Biochemist: The target is a nuclear transport factor 2 family protein from Chloroflexota, or possibly one domain of it.

Target sequence: MSEPASDLTKSFKRYLHAFNQRDVEGLLAEMHFPHMRLVDDVFQRWETSDGMAEMEEFVTKSLKSEGWHTSEAKSIEAVQVGPEKVHLANRMSRLKEDGTEYNTFDTPWIFTKVDGRWGVRFRSSFLKNAVGGAGTDYLVEEGK

Starting minibinder: MTVLEFIEEILSKFGEVKLKENYLLGKIPASKVNHLTLGEELERKMREKFGEESDNYDVFVFLAPQNYVIIVLSKRR

Predicted structure:
């Protein structure tokens, strides 16, 4: 595994740990901004970490309403590696307390190196039944 | 013509393109493009036409389920 791919696998694992603790500052520390996310036809763009932090409050409520207990990485693979851009092919599961995996999905991530620091610029997510964000403009394509 | 408008013109021949002020989102059947080389091809064309201005943009290309290629062009700052 190349050195950037190993470092970015560690970055994704740090994000996942923070995600599971609902440590919003921890998961934002792995990002670059502007940050983008695509789920189905919903495209989100955050110009700053503060904007994304607001969205994470909604995500915490949504997770609780689902009966979410924890998330696990099923696989993490660097599929394209360049000096300043890396694609990780990630697969994740959301689990209930009894261990039921109720949402298993692919989430490819794109990291870029900016001013010597790696960070996530783009997340594509194939999360089932995703709920759109609040507080920013984004595109929603319904019934198409 | 802006960098985003230039790329919109290219990609619209192959699939759906949504253009916004600071980014572009493309959705193209995987049969029409090679997702492994498309990003570099777009970056090269951008550089040829706009020179150093093209360095202000990130190009993200990846294969999605259902055999689509997703393209995102995003202004860095």
């Amino acid at each position: 595994m190349s050195e950037p791919a190993s470092d970015l696998t560690k970055s994704f694992k740090r994000y996942l740990h923070a995600f599971n603790q609902r440590d919003v500052e921890g998961l934002l520390a792995e990002m670059h901004f502007p940050h983008m996310r695509l789920v189905d036809d919903v495209f989100q763009r955050w110009e700053t970490s503060d904007g994304m932090a607001e969205m994470e409050e909604f995500v915490t409520k949504s997770l609780k309403s689902e009966g979410w207990h924890t998330s696990e990485a099923k696989s993490i693979e660097a599929v394209q590696v360049g000096p300043e851009k890396v694609h990780l092919a990630n697969r994740m599961s959301r689990l209930k307390e009894d261990g039921t995996e109720y949402n298993t999905f692919d989430t490819p991530w794109i990291f870029t190196k900016v001013d010597g620091r790696w960070g996530v610029r783009f997340r594509s997510s194939f999360l089932k039944n995703a709920v759109g964000g609040a507080g920013t403009d984004y595109l929603v394509e319904e019934g198409k | 013509m802006t960098v985003l408008e230039f790329i919109e013109e290219i990609l619209s021949k192959f699939g759906e393109v949504k253009l916004k002020e600071n980014y572009l989102l493309g959705k193209i059947p995987a049969s029409k493009v090679n997702h492994l080389t498309l990003g570099e091809e777009l970056e090269r064309k951008m550089r040829e036409k706009f020179g150093e201005e093209s360095d202000n943009y990130d190009v993200f290309v990846f294969l999605a389920p259902q055999n689509y290629v997703i393209i995102v062009l995003s202004k860095r700052r």

Every structure and outcome here comes from a model's predictions, and none from an experiment.

What does the swap A30K do in the binder?

Structural biologist: Predicted affinity increases greatly. Neither alanine nor lysine at this loop position keeps a contact with the target, so any effect is probably indirect. Elsewhere, binder F62 gains packing against target P108 and F126, and binder P65 against D106. This variant becomes the running best.

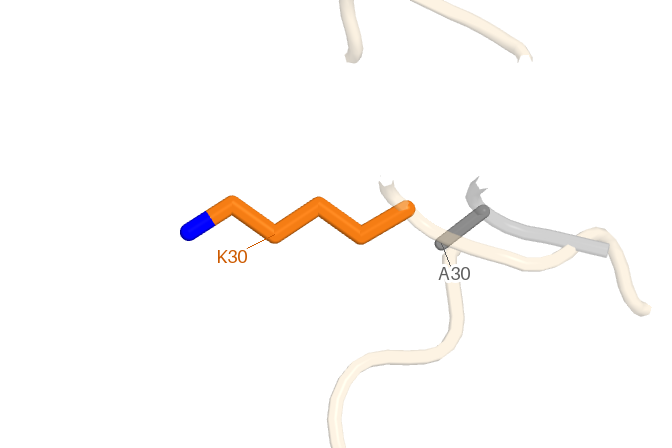
The binder's A30K swap, with the old side chain gray and the new one orange; target residues, blue in these close-ups, are too distant to appear. Here and below, any dashes link polar atoms that lie close in one sampled model; the text follows the consensus of the predictions, so the two can differ.

Biochemist: And K32N+A64L on top of that?

Structural biologist: The pair is computed to be strongly unfavorable. Loop position 32 has no stable contact before or after. A64, on the third strand, rests against target F126, but leucine does not. The binder shifts, and its K18 and L25 lose hold of target D41. Leucine may be too bulky, though the two swaps can't be separated.

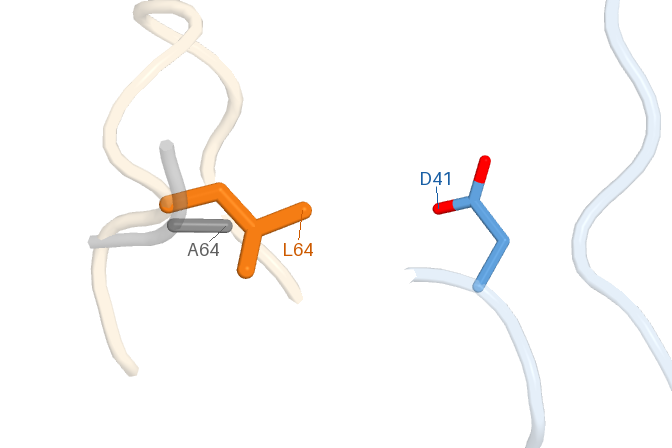
A64L near target D41, with the old binder overlaid on the new pose.

Biochemist: What about P65D, in the loop after that strand?

Structural biologist: The variant is far less likely to bind, by the model. Proline lies against target D106 and F126, while with aspartate no reliable pose emerges. Plausibly the loop loses its stiffness, and the new negative charge sits poorly beside D106.

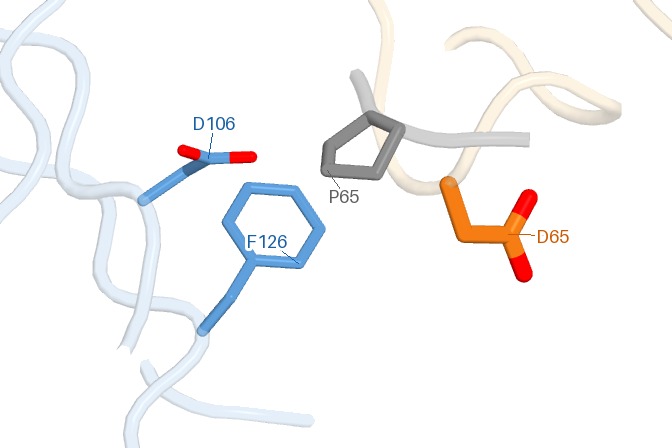
P65D with target D106 and F126.

Biochemist: How does P65M compare with the running best?

Structural biologist: Computed binding goes down sharply. Methionine still touches target F126 but not D106, and binder F62 loses F126. Since an uncharged side chain also does badly, I infer that proline's compact ring and constrained backbone matter here.

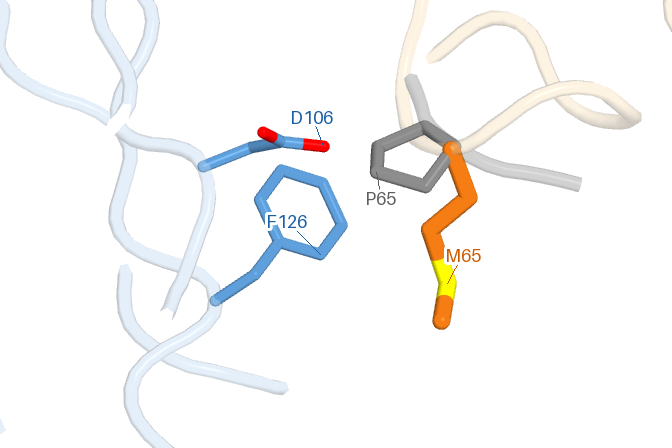
P65M with target D106 and F126.

Biochemist: What happens with R76E, near the binder's C terminus?

Structural biologist: It is predicted to be very harmful. The loop arginine sits close to target R121, a like charge, and glutamate turns that into a salt bridge. But the pose moves: binder L25 leaves target L38 and D41 for L139, and the K18 salt bridge to D41 breaks. The new ion pair apparently doesn't repay those losses.

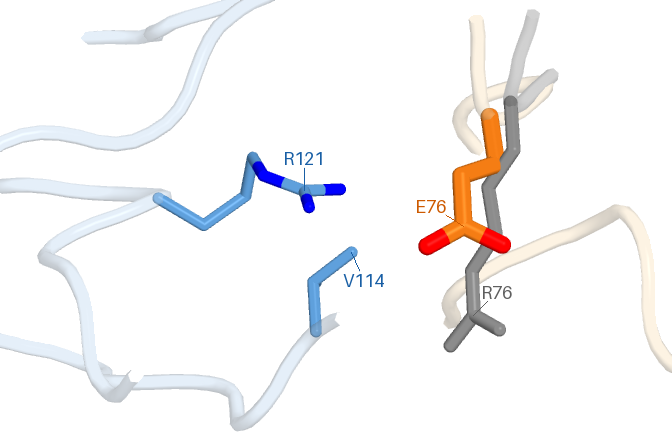
R76E with target V114 and R121, the old binder overlaid on the new pose.

Biochemist: And S74A, on the fourth strand?

Structural biologist: Predicted affinity decreases steeply. Serine touches target F43 and hydrogen-bonds to R45, whereas alanine only packs against M36. Binder D58 also loses its salt bridge to R45, although the K75 backbone gains a hydrogen bond there. The hydroxyl probably helps hold that arginine in place.

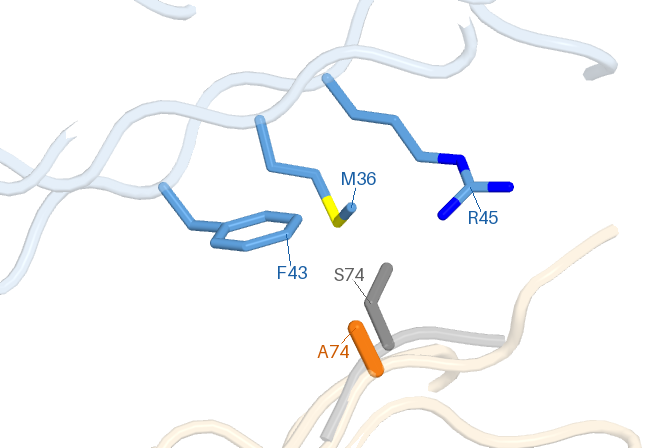
S74A with target M36, F43 and R45.

Biochemist: What does F62Y do on the third strand?

Structural biologist: It is computed to be favorable. Phenylalanine packs against target P108, F122, S124 and F126. Tyrosine keeps P108, F122 and S124, trades F126 for I110, and forms a hydrogen bond to S124. An aromatic ring with a polar tip seems to suit a greasy patch containing a serine. The running best now carries A30K+F62Y.

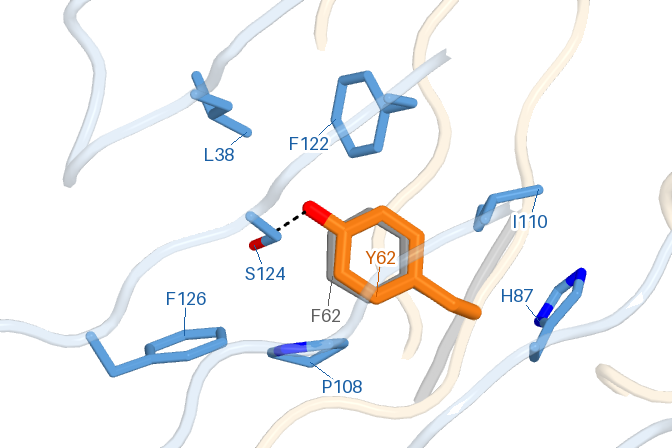
F62Y among target residues including P108, I110, F122, S124 and F126.

Biochemist: From there, what about Y62L+I70A?

Structural biologist: Computed binding goes down a long way. Leucine still reaches target P108, F122 and S124, but loses I110 and the hydrogen bond. On the fourth strand, I70 leans on target F126, while alanine makes no lasting contact. Both swaps shrink a side chain at the interface, so either could be responsible.

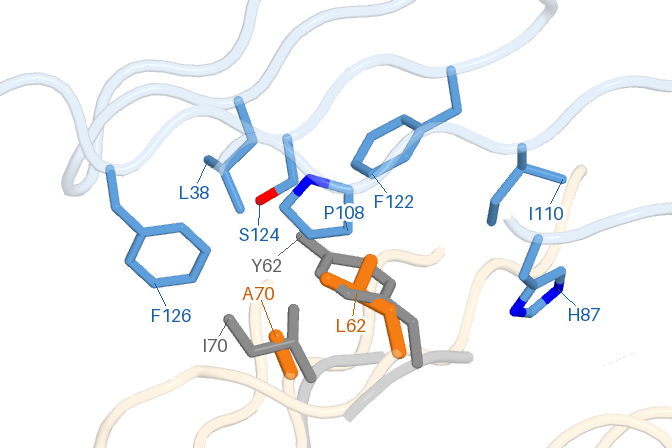
Y62L+I70A among target residues including P108, I110, F122, S124 and F126.

Biochemist: How does H35Y+V61A fare?

Structural biologist: This variant is less likely to bind, by the model. H35, in a loop, only grazes target Q80, and tyrosine grazes V79 as well. V61, on the third strand, brushes target Q80 and H87, and alanine just H87. Such faint contacts don't explain the decline or single out either swap.

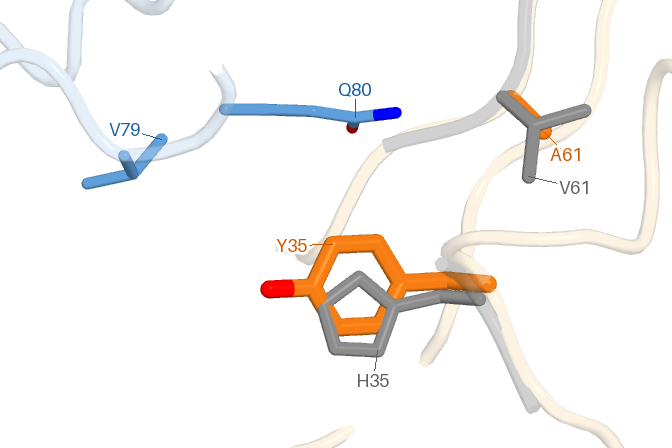
H35Y+V61A with target V79 and Q80.

Biochemist: And Y23D, on the second strand?

Structural biologist: Predicted affinity decreases markedly. Tyrosine packs against target F43. Aspartate still touches F43, and adds a salt bridge to R45 and a hydrogen bond to Y138. However, the binder repositions, and its K18 and L25 lose target D41. The aromatic ring may help seat the binder in a way the new polar bonds can't.

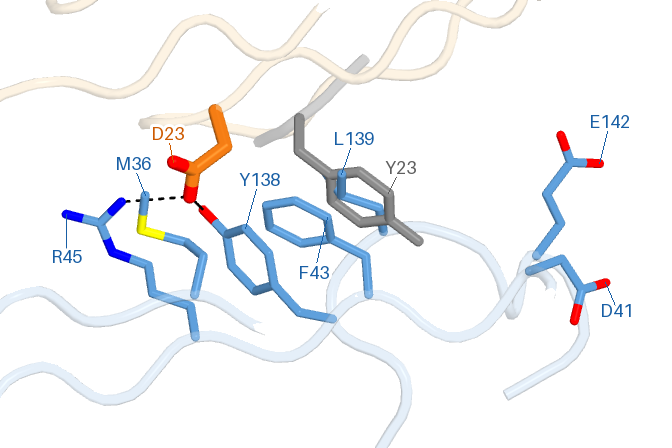
Y23D among target residues including F43, R45 and Y138.

Biochemist: What comes of P65A+V72W?

Structural biologist: Together they are predicted to be severely harmful. Proline's contacts with target D106 and F126, and those of fourth-strand V72 with F43 and F122, give way to a complex the model can't place with confidence. Tryptophan may overfill the valine's space, but the other proline replacements do badly on their own, so it can't be blamed separately.

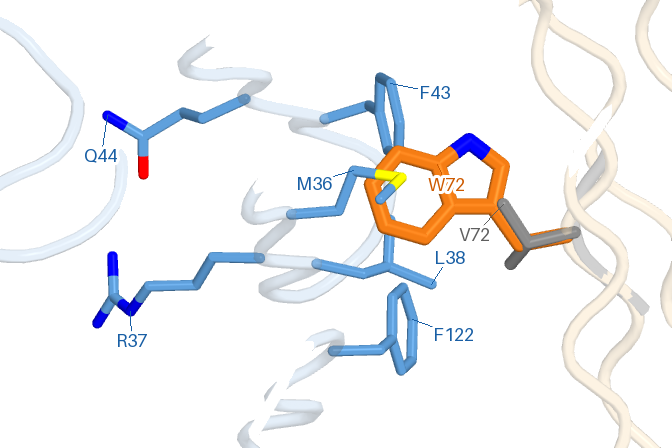
V72W among target residues including L38, F43 and F122, with the variant overlaid on the earlier pose.

Biochemist: What about N22L, in the loop before the second strand?

Structural biologist: The model makes it much less likely to bind. Asparagine has no persistent target contact, and leucine packs against R45. The pose changes, with binder L25 moving from target L38 and D41 to F43. The added contact seems to come at the cost of the original seating.

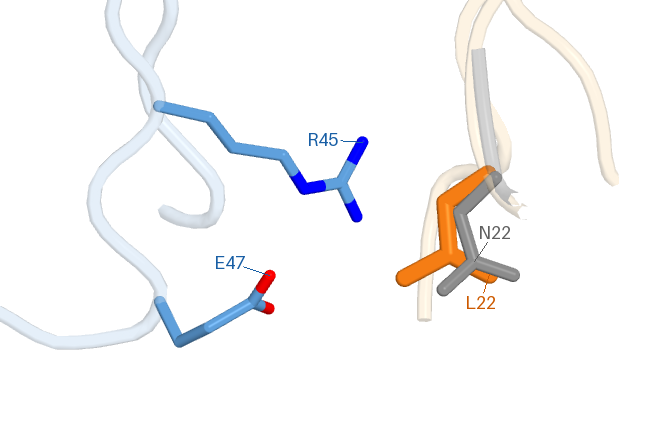
N22L with target R45 and E47, the old binder overlaid on the new pose.

Biochemist: And E21Q next door?

Structural biologist: It is predicted to be harmless, with no real gain. Neither side chain at this loop position engages the target steadily, so the charge looks dispensable. Binder Y62 loses its contact with target I110, at no apparent cost. The running best is unchanged.

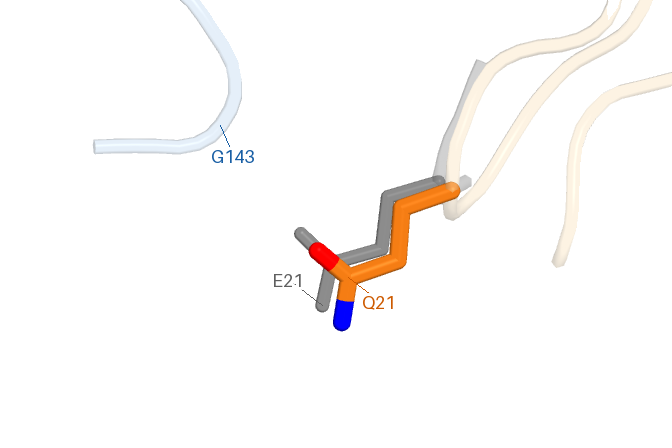
E21Q near target G143.

Biochemist: Does K75Q, on the fourth strand, change anything?

Structural biologist: Computed binding stays about level. Lysine and glutamine both only skim target R45, and binder Y62 again loses I110. Removing this positive charge seems to matter little, and the swap isn't kept.

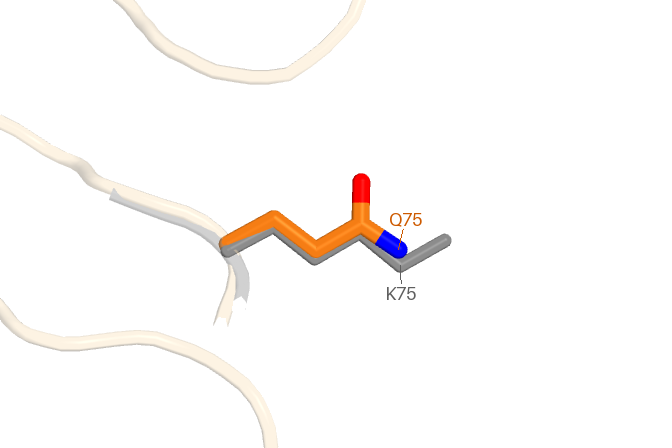
K75Q, with no target residue near enough to be drawn.

Biochemist: What about I70R+K75L?

Structural biologist: Predicted affinity increases. Position 70 gives up isoleucine's packing on target F126, but arginine lies against L38, hydrogen-bonds to the D40 backbone and forms a salt bridge with D41. A long, positive side chain is a natural match for that acidic loop. Where K75 only skims target R45, L75 makes a backbone hydrogen bond to it. Binder E43 also pairs with target K85, while binder D58 loses M36 and R45. Neither swap can take the credit alone, and both join the running best.

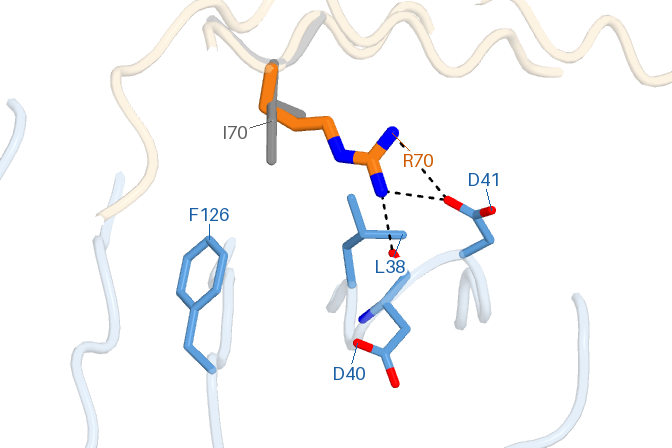
I70R with target L38, D40, D41 and F126.

Biochemist: And A64E on that background?

Structural biologist: It is computed to be highly unfavorable. Alanine's packing on target F126 disappears, glutamate finds no steady partner, and the binder shifts. The variant with leucine here also loses that contact and moves, which suggests there is room only for a small side chain.

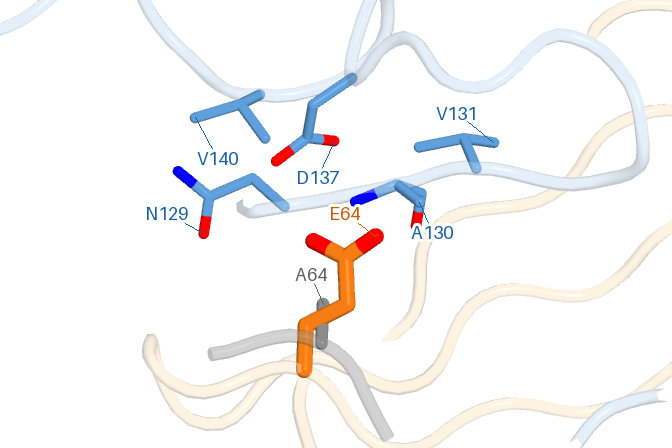
A64E near target N129, A130, V131, D137 and V140, with the old binder overlaid on the new pose.

Biochemist: Which design comes out best overall?

Structural biologist: The one carrying A30K+F62Y+I70R+K75L. Its predicted affinity is far higher than the starting design's, and the model is confident of its interface.

Final sequence: MTVLEFIEEILSKFGEVKLKENYLLGKIPKSKVNHLTLGEELERKMREKFGEESDNYDVFVYLAPQNYVRIVLSLRR

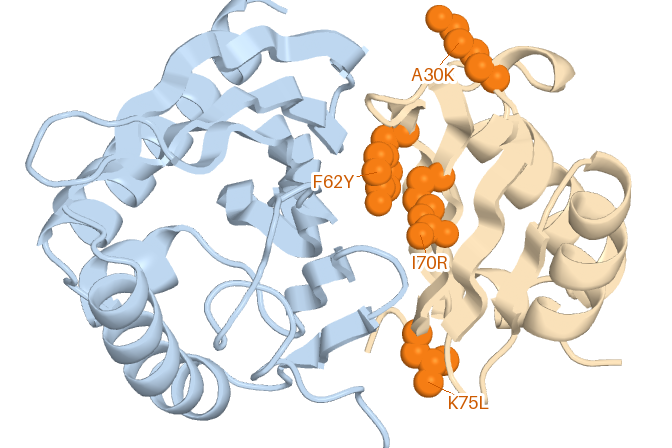
The final complex, with the target pale blue, the binder pale orange and the side chains that differ from the start as orange spheres.

Biochemist: So what does this target want from a binder?

Structural biologist: The predictions favor binder strands that cover the hydrophobic face of the target's sheet. Binder F60 sits on target M36, I110 and F122, V72 on F43 and F122, Y23 on F43, and L25 on L38. Tyrosine is the preferred residue among those tried at 62, packing on target P108, F122 and F126 and hydrogen-bonding to S124. Beside F126, the model favors a small alanine at binder position 64 and proline at 65.

Polar contacts surround that core. Binder K18 and R70 offer positive charges to target D41. The S74 hydroxyl and L75 backbone engage target R45, while binder E43 and the V59 backbone engage target K85. Lysine at binder position 30 is favored too, despite having no steady contact, and glutamine is tolerated at 21 and 75.

The predictions argue against replacing the binder's P65, enlarging A64, or removing the Y23 ring or the S74 hydroxyl. Shrinking 62 and 70 together also does poorly, and bulk at 72 is suspect. Finally, they disfavor new contacts that move the whole binder: R76E, Y23D and N22L each gain one, yet each pulls the binder away from target D41 and is predicted to bind far more weakly.